Researcher: The target is a plasmid stabilization system protein: MKIHIKKSARKELMKLPDNILIKTFKTILSLSDNPYPGGFDKVEGKDNQLRLWIDKNYRILYGINSNKDRLDIVAIRHKSEKIYK

The starting binder is a nanobody: QVQLQESGGGLVQAGGSLRLSCTVSGRTSSDYAMGWFRQAAGKGREFVAAMFSSTGKGYHTDSVKGRFTISKDSAKNTMYLQMNSLKPEDTAVYYCAHMNLDYTSDGLYITLNWGQGTQVTVSS

In silico complex, binder last:
């Protein structure tokens, strides 16, 4: 599975505390193996976008391309931030 | 096209040690990360350790920190996982992973390749 981390999402990753950054990369690699784990959700109003909790305070926004061979990482946000932009 | 060959698994008593090896062949970029994941029976695949080619800096999951050490021998294109003070809970199939890193203007592209896995069994 190929993985693409959007430029804006990469910038958000670089701002995360180290412990959250490690959890985020673990989650990304797990999603590349199974993009539909327990607890995933569809983002309403967004074309083909999914979300999952990284831990109790952070969420990842992601998608799978039409060929189902690439995981796209769109955003990583604290629970107090809006992720529907 | 990256090919990974793992070795060093086996059966060991609790408190013992093993060293896993992962040899990389085929085309790689100069920027990559390599790591180990493990999968116990009936469970999902779990991150164990990783390192980036550029820094040689290792990262370990908390449950193995202080017991496991990731390292590489660049001349042999081989990554190692030294596993000390093994516990029965470390029993799993261990998979080597290679992540080719491609930094572009629109983001980071990662190509992920897996090895076949090697069984590690720790008896009490």

Where do they meet?

Modeller: The binder's CDR3 loop pairs backbone to backbone with a target strand at I3 and I5 and touches the helix residue R10, while its framework meets target K26 and L29. All structures and binding effects here are computed, not measured.

Researcher: Gain, loss or no change from Y109D?

Modeller: Essentially no predicted change. This CDR3 position trades packing against target H4 for a hydrogen bond to it. The starting design remains the template, our best so far.

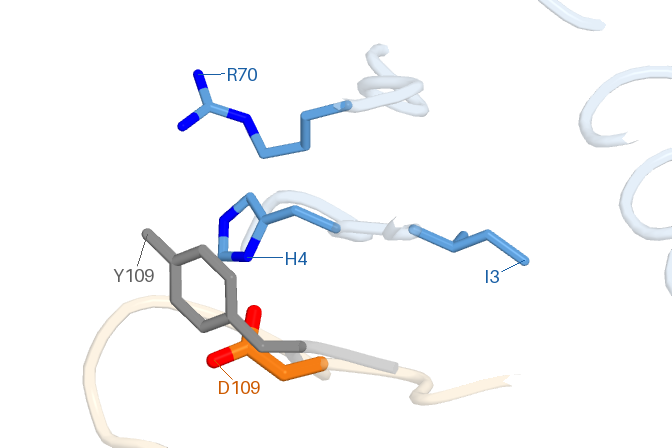
Y109D is shown by target I3, H4 and R70, with the old side chain gray, the new orange and target residues blue. The close-ups each come from a single predicted structure, whose polar contacts are dashed; only those that persist from model to model count as bonds in the text.

Researcher: Does G58F+L108Y lose affinity?

Modeller: No, it gains predicted affinity and becomes the template. Y108 keeps leucine's contacts with target I5 and R10 and adds K7, while binder D31 gains a salt bridge to R10. Position 58, in CDR2, makes no lasting contact either way, but neither substitution can be credited alone.

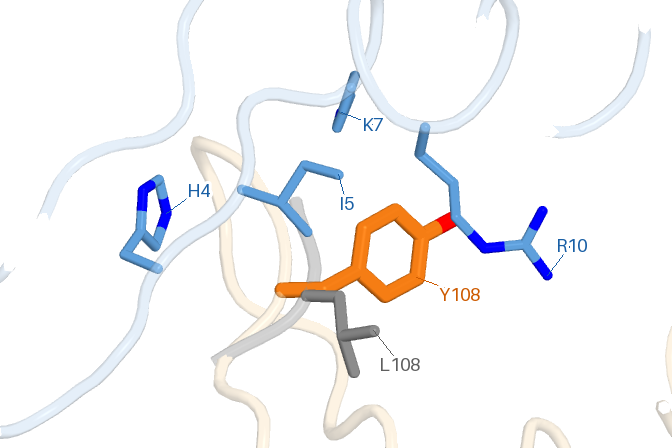
L108Y is shown by target I5, K7 and R10.

Researcher: How does Y108D affect the favorability of binding?

Modeller: It falls sharply in the prediction. No reliable pose emerges, so contacts cannot explain it, though aspartate probably cannot replace the ring's packing.

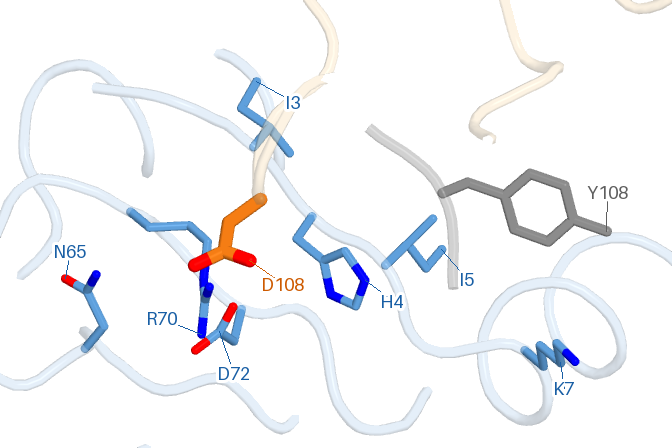
Y108D is overlaid on the template's pose near target I5 and K7.

Researcher: Briefly, what is the expected effect of L112R?

Modeller: Enhanced predicted binding, so it is carried forward. In CDR3, arginine preserves the packing against target L29, and its charged tip adds a salt bridge to target D33.

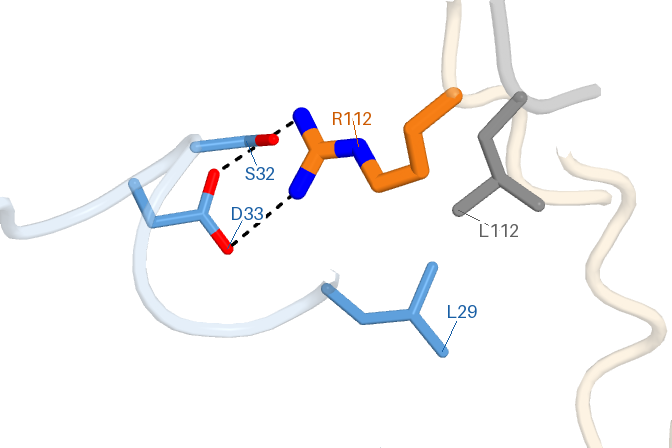
L112R is shown by target L29, S32 and D33.

Researcher: Would L101F+I110L hurt the binder's grip?

Modeller: No, the modelled grip improves, and both CDR3 substitutions join the template. F101 still lies against target R10; L110 keeps target I3 and I5 but loses I28. Binder F52 gains target M14, and binder D106 pairs with target K7's backbone, so the benefit may be indirect.

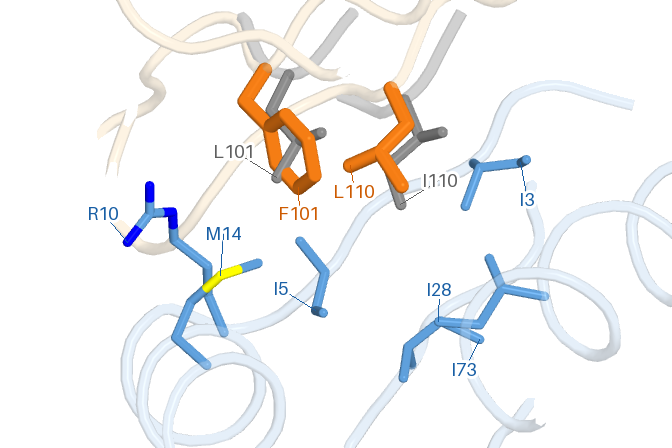
L101F+I110L is shown by target I3, I5, R10 and I28.

Researcher: Gain, loss or no change from Y108S?

Modeller: A predicted loss. Serine keeps the backbone bond to target I5 but gives up packing on I5, K7 and R10, suggesting that side-chain bulk matters here.

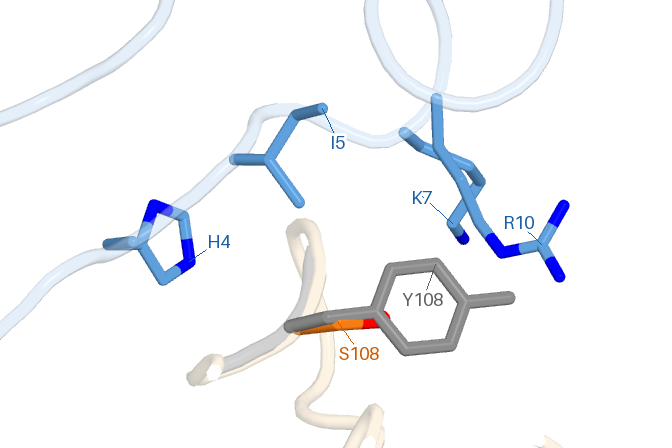
Y108S is shown by target I5, K7 and R10.

Researcher: Does D31I+G107Y lose affinity?

Modeller: Yes, predicted affinity drops steeply. In CDR1, I31 replaces the salt bridge to target R10 with packing. In CDR3, Y107 presses against a target strand that glycine only brushes. Lost charge pairing or crowding could be responsible.

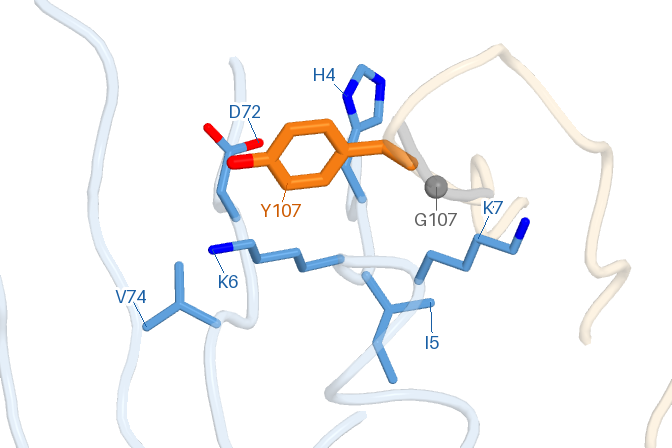
G107Y is shown by target H4, I5, K6 and D72.

Researcher: How does T104I affect the favorability of binding?

Modeller: It is about unaffected in the model, so the template stands. This CDR3 position loses its hydrogen bond to target H4, which therefore seems dispensable.

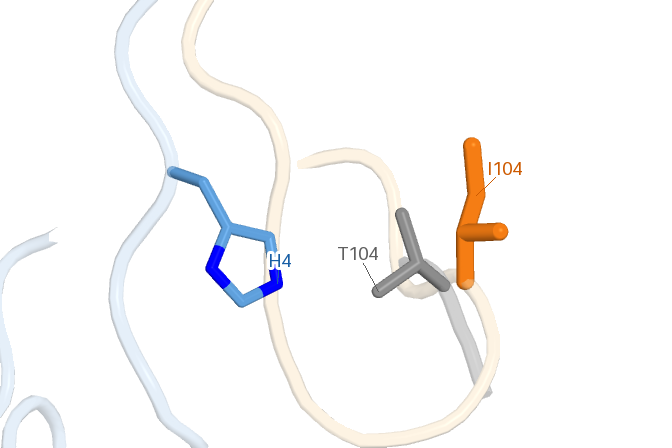
T104I is shown by target H4.

Researcher: What is the expected effect of Y108L+L110I?

Modeller: Greatly diminished predicted binding. Both reversions preserve backbone pairing, but L108 loses target K7, and binder D31 loses its salt bridge to target R10. Strand pairing alone appears insufficient.

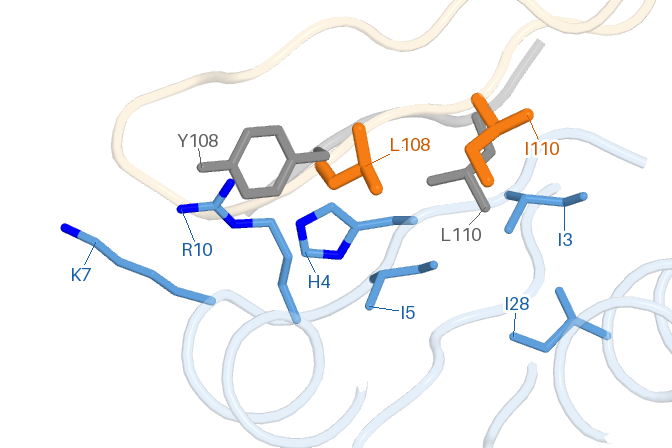
Y108L+L110I is shown by target I3, I5, K7 and R10.

Researcher: Would Y109L hurt the grip?

Modeller: No, predicted binding holds steady, and the template is unchanged. Leucine still rests against target H4, and losing target R70 seems to cost little.

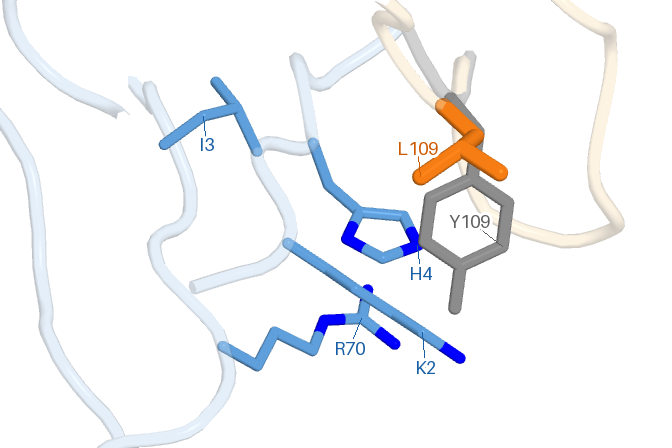
Y109L is shown by target H4 and R70.

Researcher: Gain, loss or no change from Y108F+Y109F?

Modeller: A computed loss. Both rings shed their hydroxyls: F108 loses target K7, while F109 adds target K2. Since position 109 tolerates other substitutions, Y108's hydroxyl is the likelier cause, though it is not isolated.

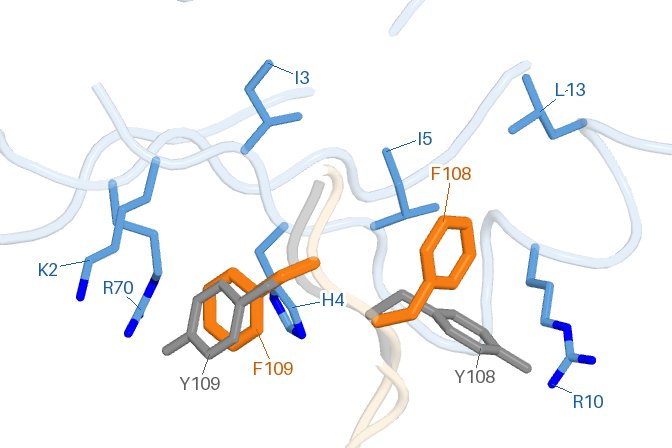
Y108F+Y109F is shown by target K2, H4, I5 and R10.

Researcher: Does D106R lose affinity?

Modeller: No, predicted affinity is roughly preserved, and the template keeps D106. Arginine loses the backbone pairing with target K7 but bonds to target H4 through its own backbone. Negative charge seems unnecessary here.

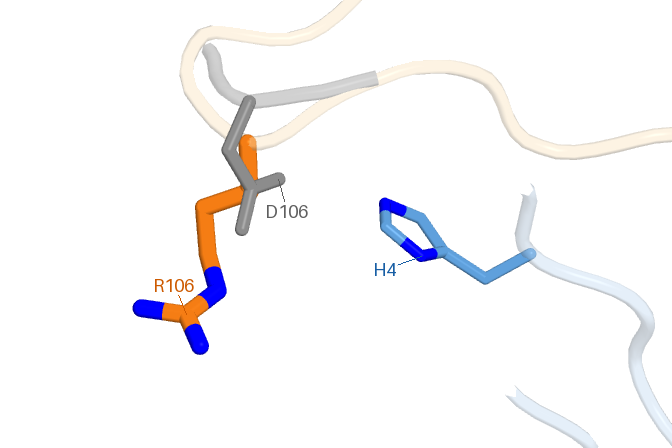
D106R is shown by target H4.

Researcher: How does Y59G affect the favorability of binding?

Modeller: It goes up in the prediction, making this variant the template. This CDR2 position gives up packing on target D18, L21 and I22, but binder K57 now lies against D18 and L21 and bonds to target L16's backbone. Removing the ring may let the lysine settle in.

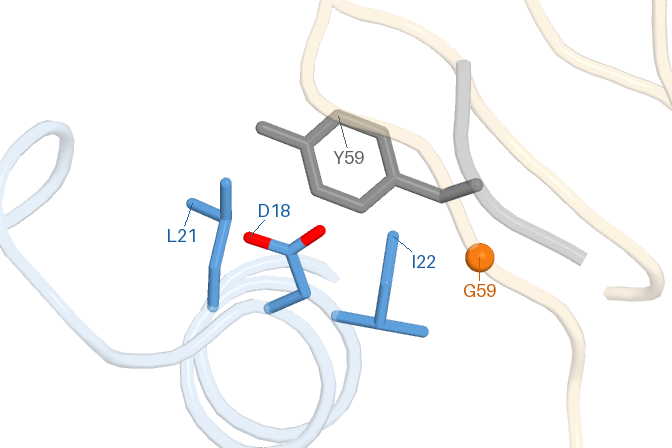
Y59G is shown by target D18, L21 and I22.

Researcher: What should I expect from Y109D+L110Y?

Modeller: Much weaker predicted binding. D109 trades packing on target H4 and R70 for a hydrogen bond to H4. Y110 adds target L29, but binder A33 loses target F25. Y109D alone is neutral in the starting design, so tyrosine may be too large or polar at 110.

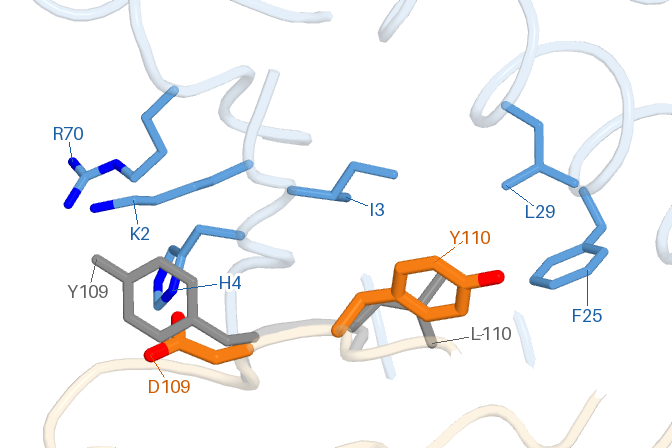
Y109D+L110Y is shown by target I3, H4, F25 and L29.

Researcher: Would S54W hurt the grip?

Modeller: Yes, it is predicted to weaken. In CDR2, tryptophan exchanges a hydrogen bond to target R10 for packing on L13, M14 and L21. Binder F52 and T55 lose M14, suggesting that the big ring displaces useful neighbors.

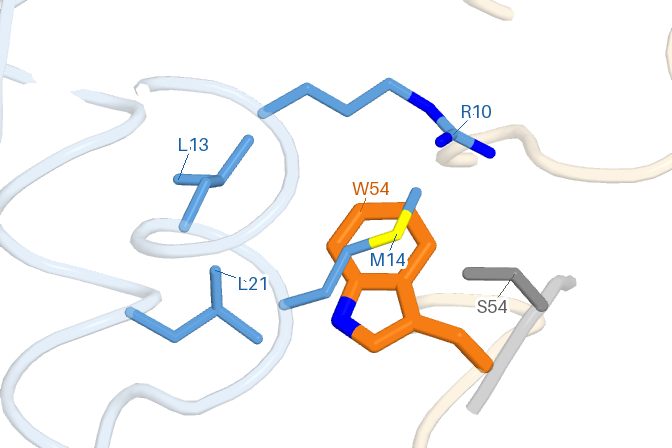
S54W is shown by target R10, L13, M14 and L21.

Researcher: Gain, loss or no change from F52L+G107V?

Modeller: A large predicted loss. In CDR2, L52 keeps target L21 and F25 but loses M14, while V107 only grazes the target strand. Either the missing ring or a stiffer loop could be responsible.

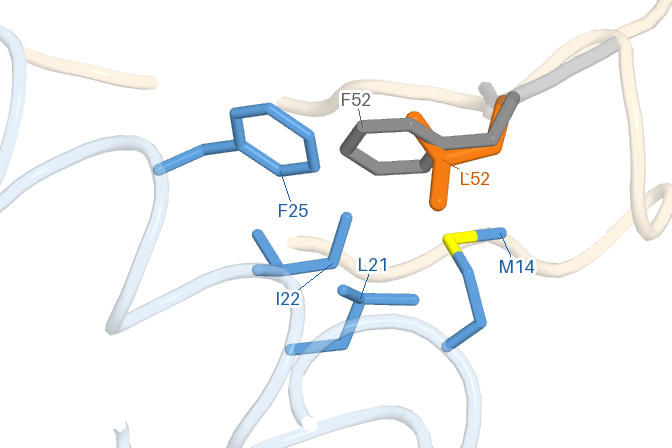
F52L is shown by target M14, L21 and F25.

Researcher: Does S54T lose affinity?

Modeller: No, modelled affinity is about the same, and the template keeps serine. Threonine's hydroxyl maintains the hydrogen bond to target R10.

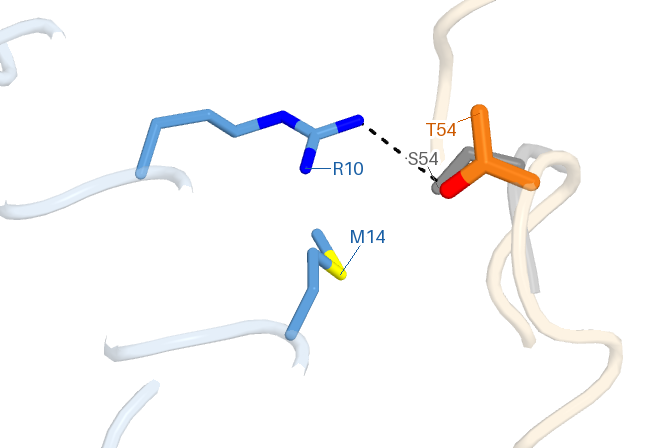
S54T is shown by target R10 and M14.

Researcher: How does G107N+R112P affect the favorability of binding?

Modeller: It drops sharply in the prediction. N107, like glycine, only skims the target strand. R112 is only loosely in contact in this template, and proline makes no stable contact. These small changes explain little; backbone strain is possible.

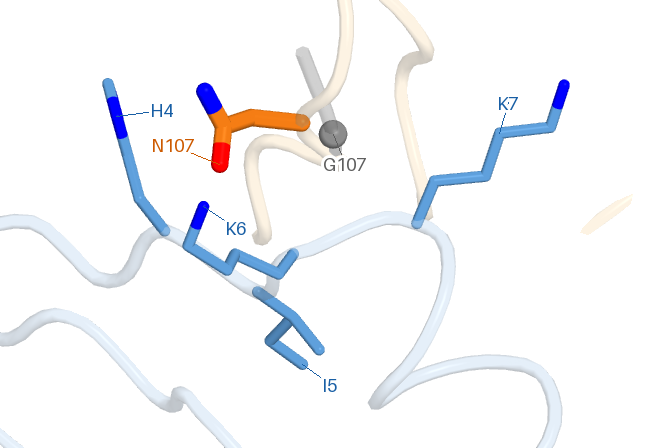
G107N is shown by target H4, I5, K6 and K7.

Researcher: Which design is best overall?

Modeller: The one carrying G58F+Y59G+L101F+L108Y+I110L+L112R, predicted to bind far better than the start, with a confidently modelled interface: QVQLQESGGGLVQAGGSLRLSCTVSGRTSSDYAMGWFRQAAGKGREFVAAMFSSTGKFGHTDSVKGRFTISKDSAKNTMYLQMNSLKPEDTAVYYCAHMNFDYTSDGYYLTRNWGQGTQVTVSS

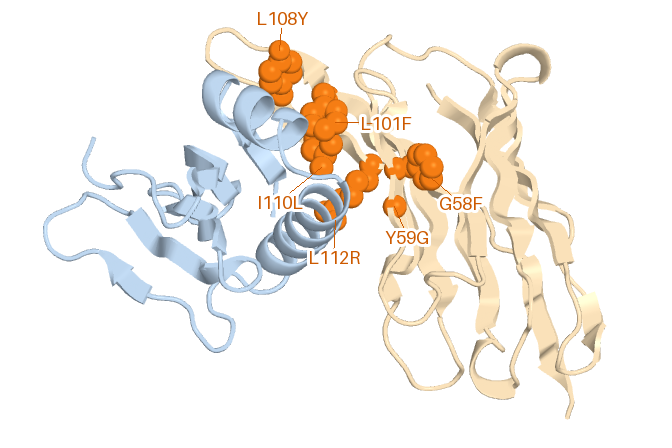
The final complex shows the target in pale blue and the binder in pale orange, with substituted side chains as orange spheres.

Researcher: What does this target want from a binder?

Modeller: The predictions favor CDR3 backbone pairing with target I3 and I5, with tyrosine at binder 108 to lie against target K7 and R10, and an aliphatic residue such as leucine at 110. Around target R10, they favor an acidic residue at binder 31 and a small hydroxyl at 54. The binder's aromatic F52 and F101 cover hydrophobic surface around target M14, and binder K57 pairs with target D18, apparently helped by glycine at 59. Arginine is preferred to leucine at 112, although its salt bridge does not persist.

Binder positions 104, 106 and 109 tolerate the single substitutions tried. The predictions disfavor small or acidic residues at 108 and tryptophan at 54. Tyrosine at 110 and replacements for G107 also look risky, though they appear only alongside other substitutions.